A tyrosine sits on a helix of the Group 1 truncated hemoglobin from Actinomycetes, flanked by small alanines and glycines. It marks the site that this 91-residue minibinder covers with two helices of its own. All structures and outcomes here are computational predictions, and none comes from an assay.

Target: MTQIIDSDTEVGDISEAAEQVPEDASLYERLGGAYAIAGAVDVLVDRLFANALVNANAGVHAHHGNAANGPGYKFLVTAWSIEAAGGPKCYLGRDMIAAHDGLSIDPAGFDAVAMEIAATLMFLGVPALERDEFNAIIESYRGQVMQAGTV

Starting binder: QDDDDDDDDDDESSEERLRRYFKMYSEASKESRKKVKKVEKKWRKIVSSKDKDDEDAKKELKKLREKPKELDEEFIEKLQEISEKAKKYFI

Backbone model:
């Protein structure tokens, strides 16, 4: 398991970019920009599609159980994440309430997604400050995501 | 003339059209990351050499530092193009 030279190897663009960016830079810049976020989302979506806790919701399972939906999810999550982190506007899809309409996401379902996001960021070596900031953004949408079942 | 490599016909559904756009994203994402890896490879080659402090090496490192931002802007433009084309199917 040693495809990487031990002495000076760094994994992922996100780690390297975070070291070189000023303190007042946006989260988008500190995460390494659009292609770094796209790379992270590529890993995340594959992990979400394979996560049994995430897929316990029948509506979510119907979407995740079809691998042909992968490229679309990767596009939408990438575009959303870029904008959510303070990057350029490139997400023209539905807002979070409309995007989750009819899925009836409960607290356990939201937690499963949030936990997978946090785990993926750790796996990719994203520094703790940037992980905490992105995880807080995700948590701020809990109410909107769950609202489809109450309104 | 129509403007319509999208039009046709009774053969391409909205779902098929969206799938084409998402395939364009997949291809653009792969190409962008491939270009960035190539820049990183050149960077690593220079910084690991004994000549890394040469003026020619310093000039090349400066160019390579600017390249990822240029590639990022190109990728963003592509994402925005795909979003605009796909937007009407998210009504």
């Amino acid at each position: 398991m040693t495809q990487i030279i031990d002495s000076d190897t760094e994994v992922g663009d996100i780690s390297e970019a975070a070291e070189q960016v000023p303190e007042d830079a946006s989260l988008y810049e500190r995460l390494g920009g659009a292609y770094a976020i796209a790379g992270a989302v590529d890993v995340l979506v594959d992990r979400l599609f394979a996560n049994a806790l995430v897929n316990a919701n029948a509506g979510v399972h119907a979407h995740h159980g079809n691998a042909a939906n992968g490229p679309g999810y990767k596009f939408l999550v990438t575009a959303w994440s870029i904008e959510a982190a303070g990057g350029p506007k490139c997400y023209l899809g539905r807002d979070m309430i409309a995007a989750h309409d009819g899925l009836s996401i409960d607290p356990a379902g939201f937690d499963a997604v949030a936990m997978e996001i946090a785990a993926t960021l750790m796996f990719l070596g994203v520094p703790a400050l940037e992980r905490d900031e992105f995880n807080a953004i995700i948590e701020s949408y809990r109410g909107q995501v769950m609202q489809a079942g109450t309104v | 003339q129509d403007d319509d490599d999208d039009d046709d016909d009774d053969d391409e559904s909205s779902e098929e059209r969206l799938r084409r756009y998402f395939k364009m994203y997949s291809e653009a994402s792969k190409e962008s990351r491939k270009k960035v890896k190539k820049v990183e490879k050149k960077w690593r080659k220079i910084v690991s050499s004994k000549d890394k402090d040469d003026e020619d090496a310093k000039k090349e490192l400066k160019k390579l530092r600017e390249k990822p931002k240029e590639l990022d802007e190109e990728f963003i433009e592509k994402l925005q193009e795909i979003s605009e084309k796909a937007k009407k199917y998210f009504i």

Every swap is made in the binder, on the incumbent, meaning the best design so far.

The first design is S29A+P68A+D72N. Binder Ser29 and Pro68 graze the target, while Asp72 hydrogen-bonds to target Tyr28 and the backbone of Ala34 and Tyr35. The variant is predicted to bind more weakly than the incumbent. Neither alanine keeps a steady contact, and Asn72 loses the Tyr35 bond, perhaps because backbone NH groups favor a carboxylate.

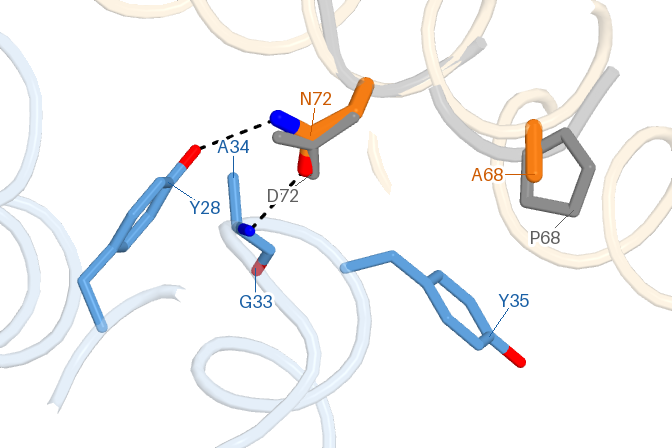
D72N and P68A with target Tyr28, Ala34 and Tyr35; old side chains are gray, new ones orange and target residues blue. Only one of the repeated predictions is pictured each time, with dashes for its possible hydrogen bonds; some don't hold up in repeat predictions, and the text doesn't count them.

In F22R+F75M+L79E, binder Phe22 leaves target Pro71, Gly72 and Phe75, binder Phe75 leaves the Tyr35 helix, and Leu79 leaves target Phe75 and Cys90. Predicted affinity falls sharply. No reliable pose emerges; putting two charges against greasy surface is a plausible cause.

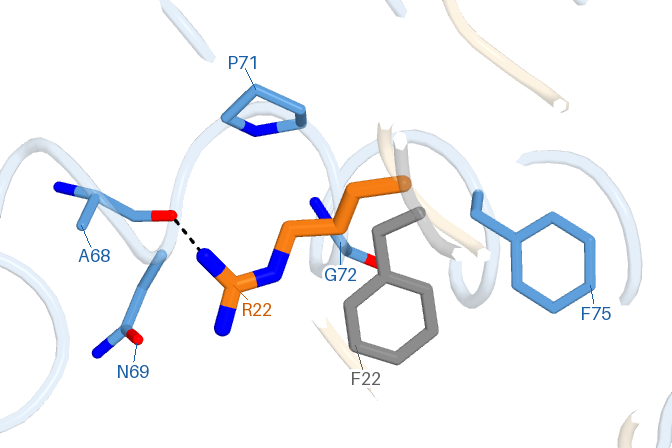
F22R with target Pro71, Gly72 and Phe75.

F22Y+D72L+I76V changes binder Phe22 and Asp72 again, plus Ile76, which rests on target Ala34, Ile82 and Pro88. The modelled hold is far looser, with no dependable placement. Leucine cannot make aspartate's hydrogen bonds, though any of the three swaps could contribute.

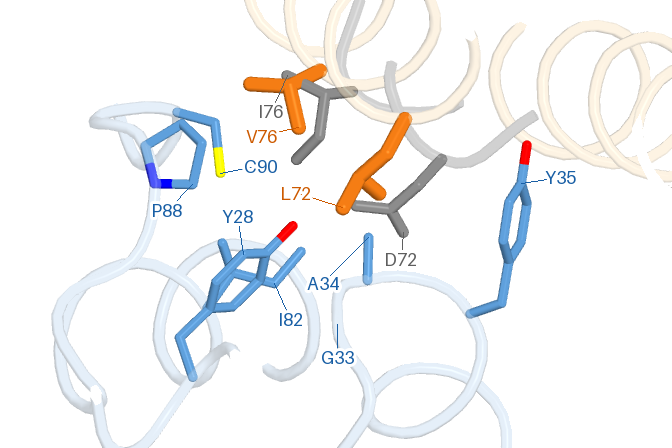
D72L and I76V with target Tyr28, Ala34, Ile82 and Pro88.

F22E+R33K+F90Y replaces binder Phe22, along with Arg33, which skims the Tyr35 helix, and Phe90, on target Leu76. The combination helps predicted binding and becomes the incumbent. Glu22 keeps target Pro71 and Gly72, Lys33 settles on Tyr35, and Tyr90 adds target Phe75. Binder Arg19 also gains hydrogen bonds to target Asn69 and the Ala68 backbone. The credit cannot be divided.

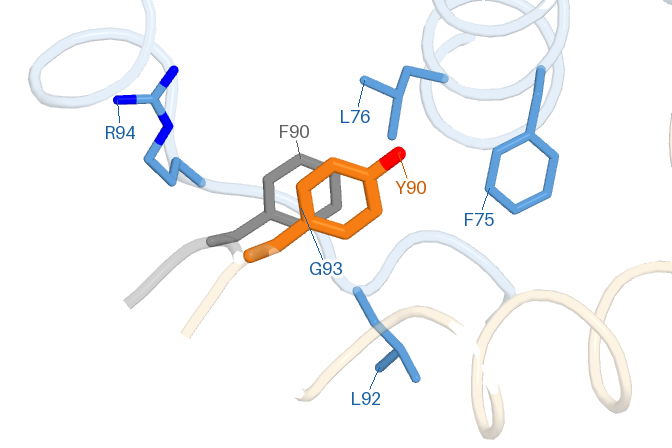
F90Y with target Phe75 and Leu76.

R19K+E40V+Y90W alters that Arg19, binder Glu40 near the like-charged target Asp13, and Tyr90 on target Phe75 and Leu76. Expected binding is much weaker, and the pose is uncertain. Any relief from repulsion may be outweighed by lysine's shorter reach or tryptophan's bulk.

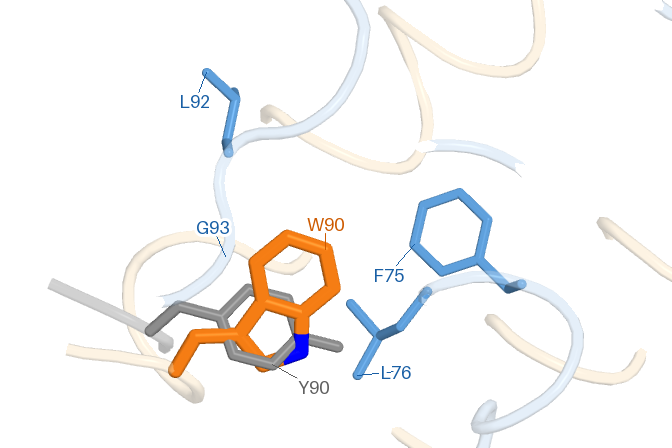
Y90W with target Phe75 and Leu76.

W43L shrinks a binder tryptophan that only brushes target Ala17. Computed affinity falls. Leu43 finds no steady partner, and binder Val36 and Pro68 both lose target Ile14, suggesting that the large ring supports the packing around it.

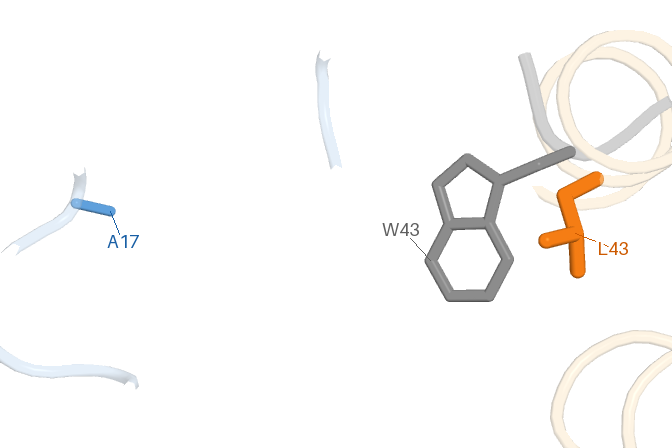
W43L with target Ala17.

Next comes Y25F+P68Q+F75Y. Binder Tyr25 lies against target Lys74, Phe75 and Thr78, hydrogen-bonding to the last; Pro68 touches target Ile14, and binder Phe75 covers Ala34, Tyr35 and Ala38. The predicted hold is looser. Both rings keep their packing, but the Thr78 bond, Pro68's contact and Arg19's bond to target Asn69 disappear, and these losses may add up.

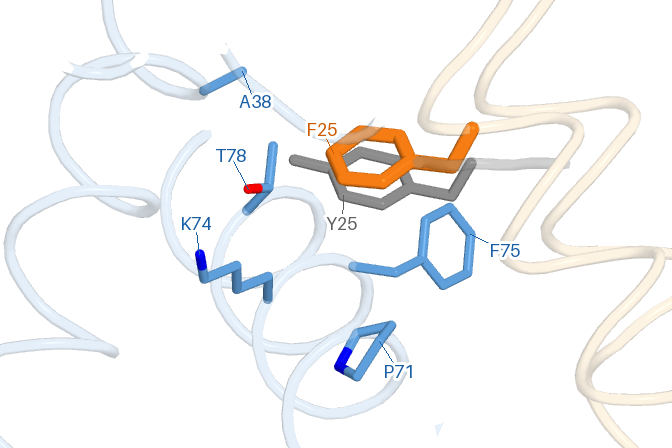
Y25F with target Lys74, Phe75 and Thr78.

V36A+Q80R+E84K+K87R trims binder Val36, on target Ile14 and Tyr35, and changes three residues along the target loop from Lys89 to Leu92. This badly hurts modelled binding. Ala36 loses Ile14, but the loop contacts persist, so contacts explain little. Added positive charge near target Lys89 may be unwelcome.

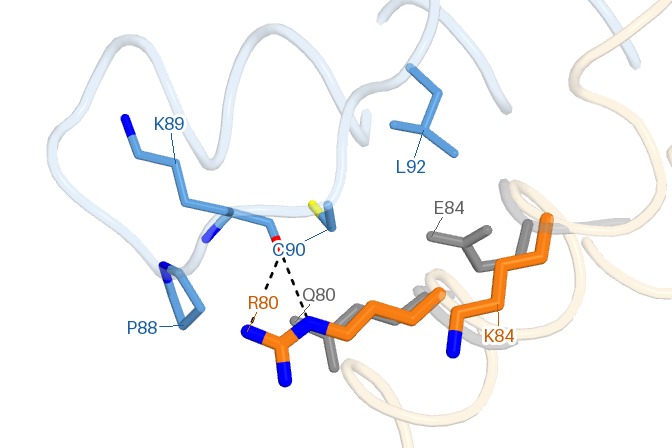
Q80R and E84K with target Lys89, Cys90 and Leu92.

E22L replaces the binder glutamate on target Pro71 and Gly72. The variant is expected to bind far more weakly. Leu22 trades Pro71 for target Phe75, and binder Arg19 loses its bond to target Asn69. Glutamate may help position that arginine one helical turn away, a job a hydrocarbon side chain is unlikely to do as well.

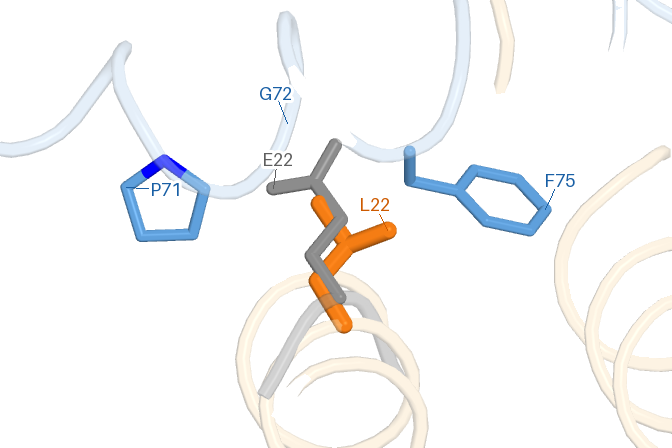
E22L with target Pro71, Gly72 and Phe75.

With S29F, a binder serine that scarcely reaches target Ala38 becomes a ring. Predicted affinity rises, making this the incumbent. Phe29 spreads over target Tyr35, Ala38, Gly39 and Asp42, while binder Ser32 picks up Tyr35. The small alanine and glycine probably leave a hollow that serine cannot fill.

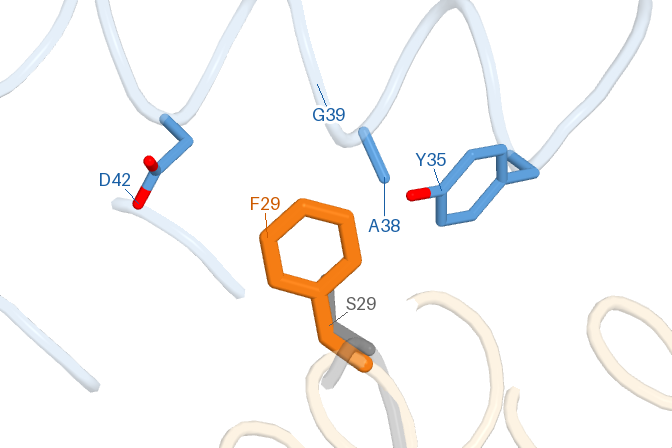
S29F with target Tyr35, Ala38, Gly39 and Asp42.

In S26M+K37R+R65L+L79I, binder Ser26 grazes target Pro71, Lys37 has no steady partner, Arg65 skims target Ile14, Ala17 and Ala18, and Leu79 touches target Phe75 and Cys90. The computed hold is firmer, and all four swaps carry forward. Met26 lies on target Pro71 and Lys74, and Leu65 engages the three residues arginine skimmed. These nonpolar contacts are the likeliest reason, since Arg37 stays idle and Ile79 keeps only Cys90.

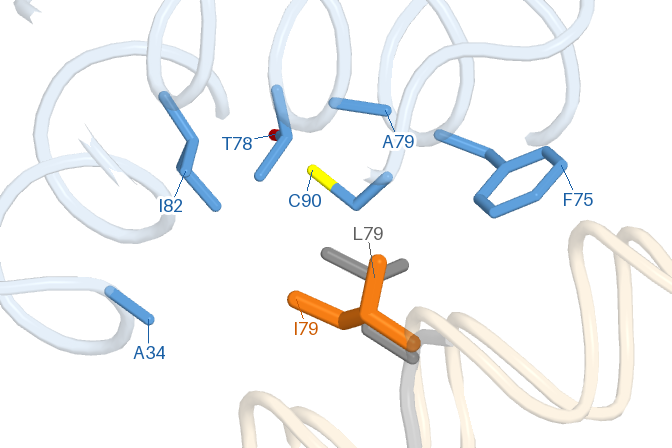
L79I with target Phe75 and Cys90.

R19Q+Y25F+S32V+I76V changes the hydrogen-bonding binder Arg19 and Tyr25, Ser32 on target Tyr35, and Ile76 on target Ala34, Ile82, Pro88 and Cys90. It neither helps nor hurts predicted binding appreciably, so the incumbent stays. Gln19 disengages, Phe25 lacks the Thr78 bond, Val32 stays on Tyr35, and Val76 retains only Pro88. The contacts leave this tolerance unexplained.

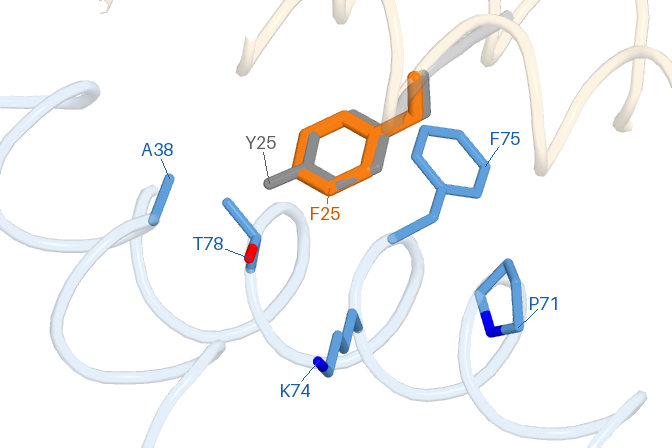
Y25F with target Lys74, Phe75 and Thr78.

Y25Q puts an amide in place of the binder ring on target Lys74, Phe75 and Thr78. Expected binding is far weaker, with no trustworthy pose. Since phenylalanine preserves the packing here, the ring probably matters more than the hydroxyl.

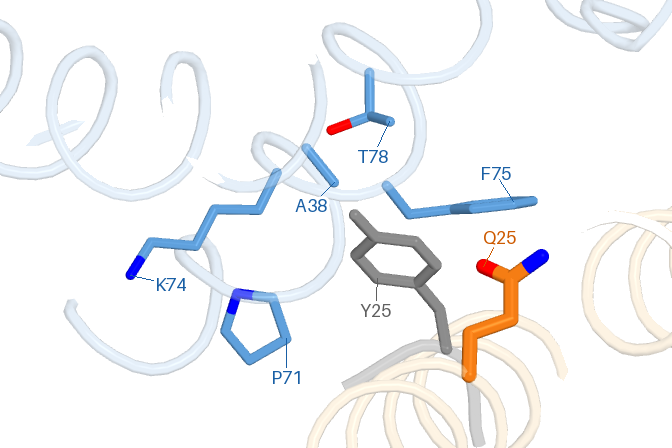
Y25Q, laid onto the earlier design's pose, with target Lys74, Phe75 and Thr78.

V47N+L64A+I79A+E84D alters binder residues that respectively touch target Gly12, Ile14 (lightly), Cys90 and Leu92. Modelled affinity drops steeply, and the binder has no convincing placement. Stripping nonpolar surface at several points may be responsible.

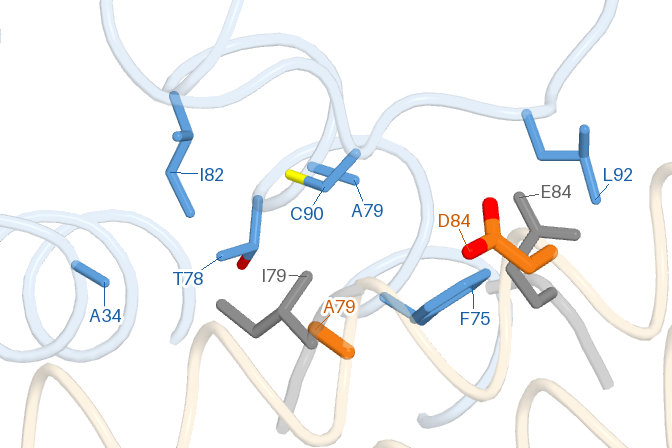
I79A and E84D with target Cys90 and Leu92.

In M26R+R44S+A86Q+Y90W, binder Met26 starts on target Pro71 and Lys74, Arg44 is unengaged, Ala86 brushes target Phe75, and Tyr90 meets target Leu76 and Gly93. The predicted hold is much looser. Gln86 gains Phe75, but Arg26 disengages, possibly repelled by Lys74. Trp90 shifts to target Arg94, and binder Arg19 loses its hydrogen bonds.

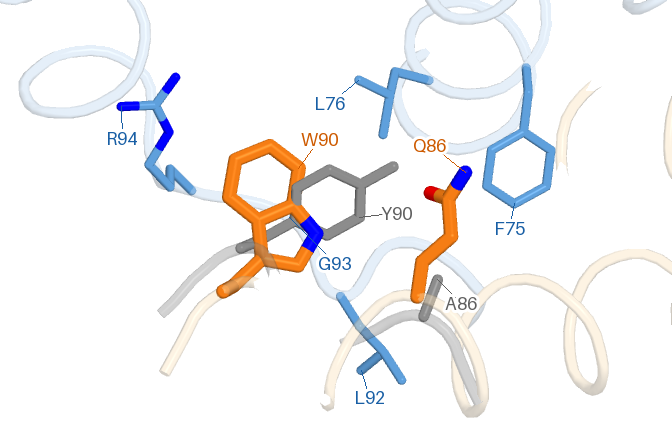
Y90W and A86Q with target Phe75, Leu76 and Arg94.

V36P+L64M+D72S+I76L changes binder Val36 on target Tyr35, Leu64 at the edge of target Ile14, the hydrogen-bonding Asp72, and Ile76 by target Pro88. It greatly hurts computed binding. Pro36 and Leu76 keep their partners, but Met64 lets go, Ser72 loses target Tyr28, and binder Trp43 comes off target Ile14 and Ala17. Proline may be distorting the first helix.

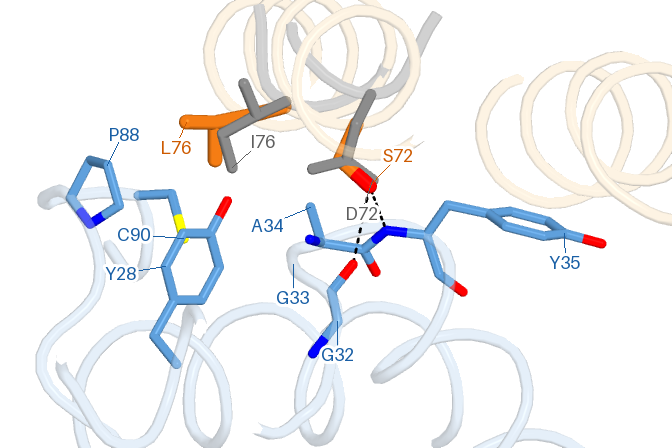
D72S and I76L with target Tyr28, Ala34, Tyr35 and Pro88.

The best design combines F22E+R33K+F90Y, S29F and S26M+K37R+R65L+L79I. It is predicted to bind far better than the start, through a confidently modelled interface.

Best binder: QDDDDDDDDDDESSEERLRRYEKMYMEAFKESKKKVRKVEKKWRKIVSSKDKDDEDAKKELKKLLEKPKELDEEFIEKIQEISEKAKKYYI

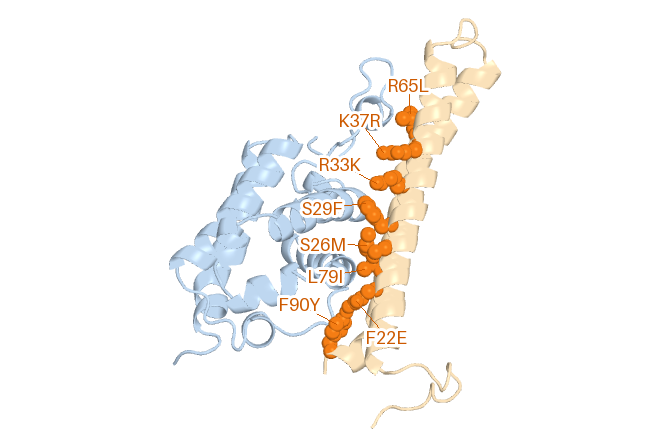
The whole final complex, with the target pale blue, the binder pale orange and side chains that differ from the start as orange spheres.

The predictions favor binder rings at 25, against target Lys74, Phe75 and Thr78, and at 29, beside target Tyr35. They also favor Trp43 near target Ile14 and Ala17, and glutamate over leucine at binder position 22. Single swaps support each of these choices.

Evidence from combined swaps is less direct. It favors nonpolar side chains at binder positions 26, 65 and 79, Phe75 on the Tyr35 helix, Tyr90 on target Leu76, and Asp72 bonding to target Tyr28 and the nearby backbone. Binder Arg19 adds hydrogen bonds but appears replaceable in at least one setting. The predictions argue against removing the rings at 25 and 43 and, more tentatively, against tryptophan at 90, proline at 36, and extra positive charge near target Lys74 or Lys89.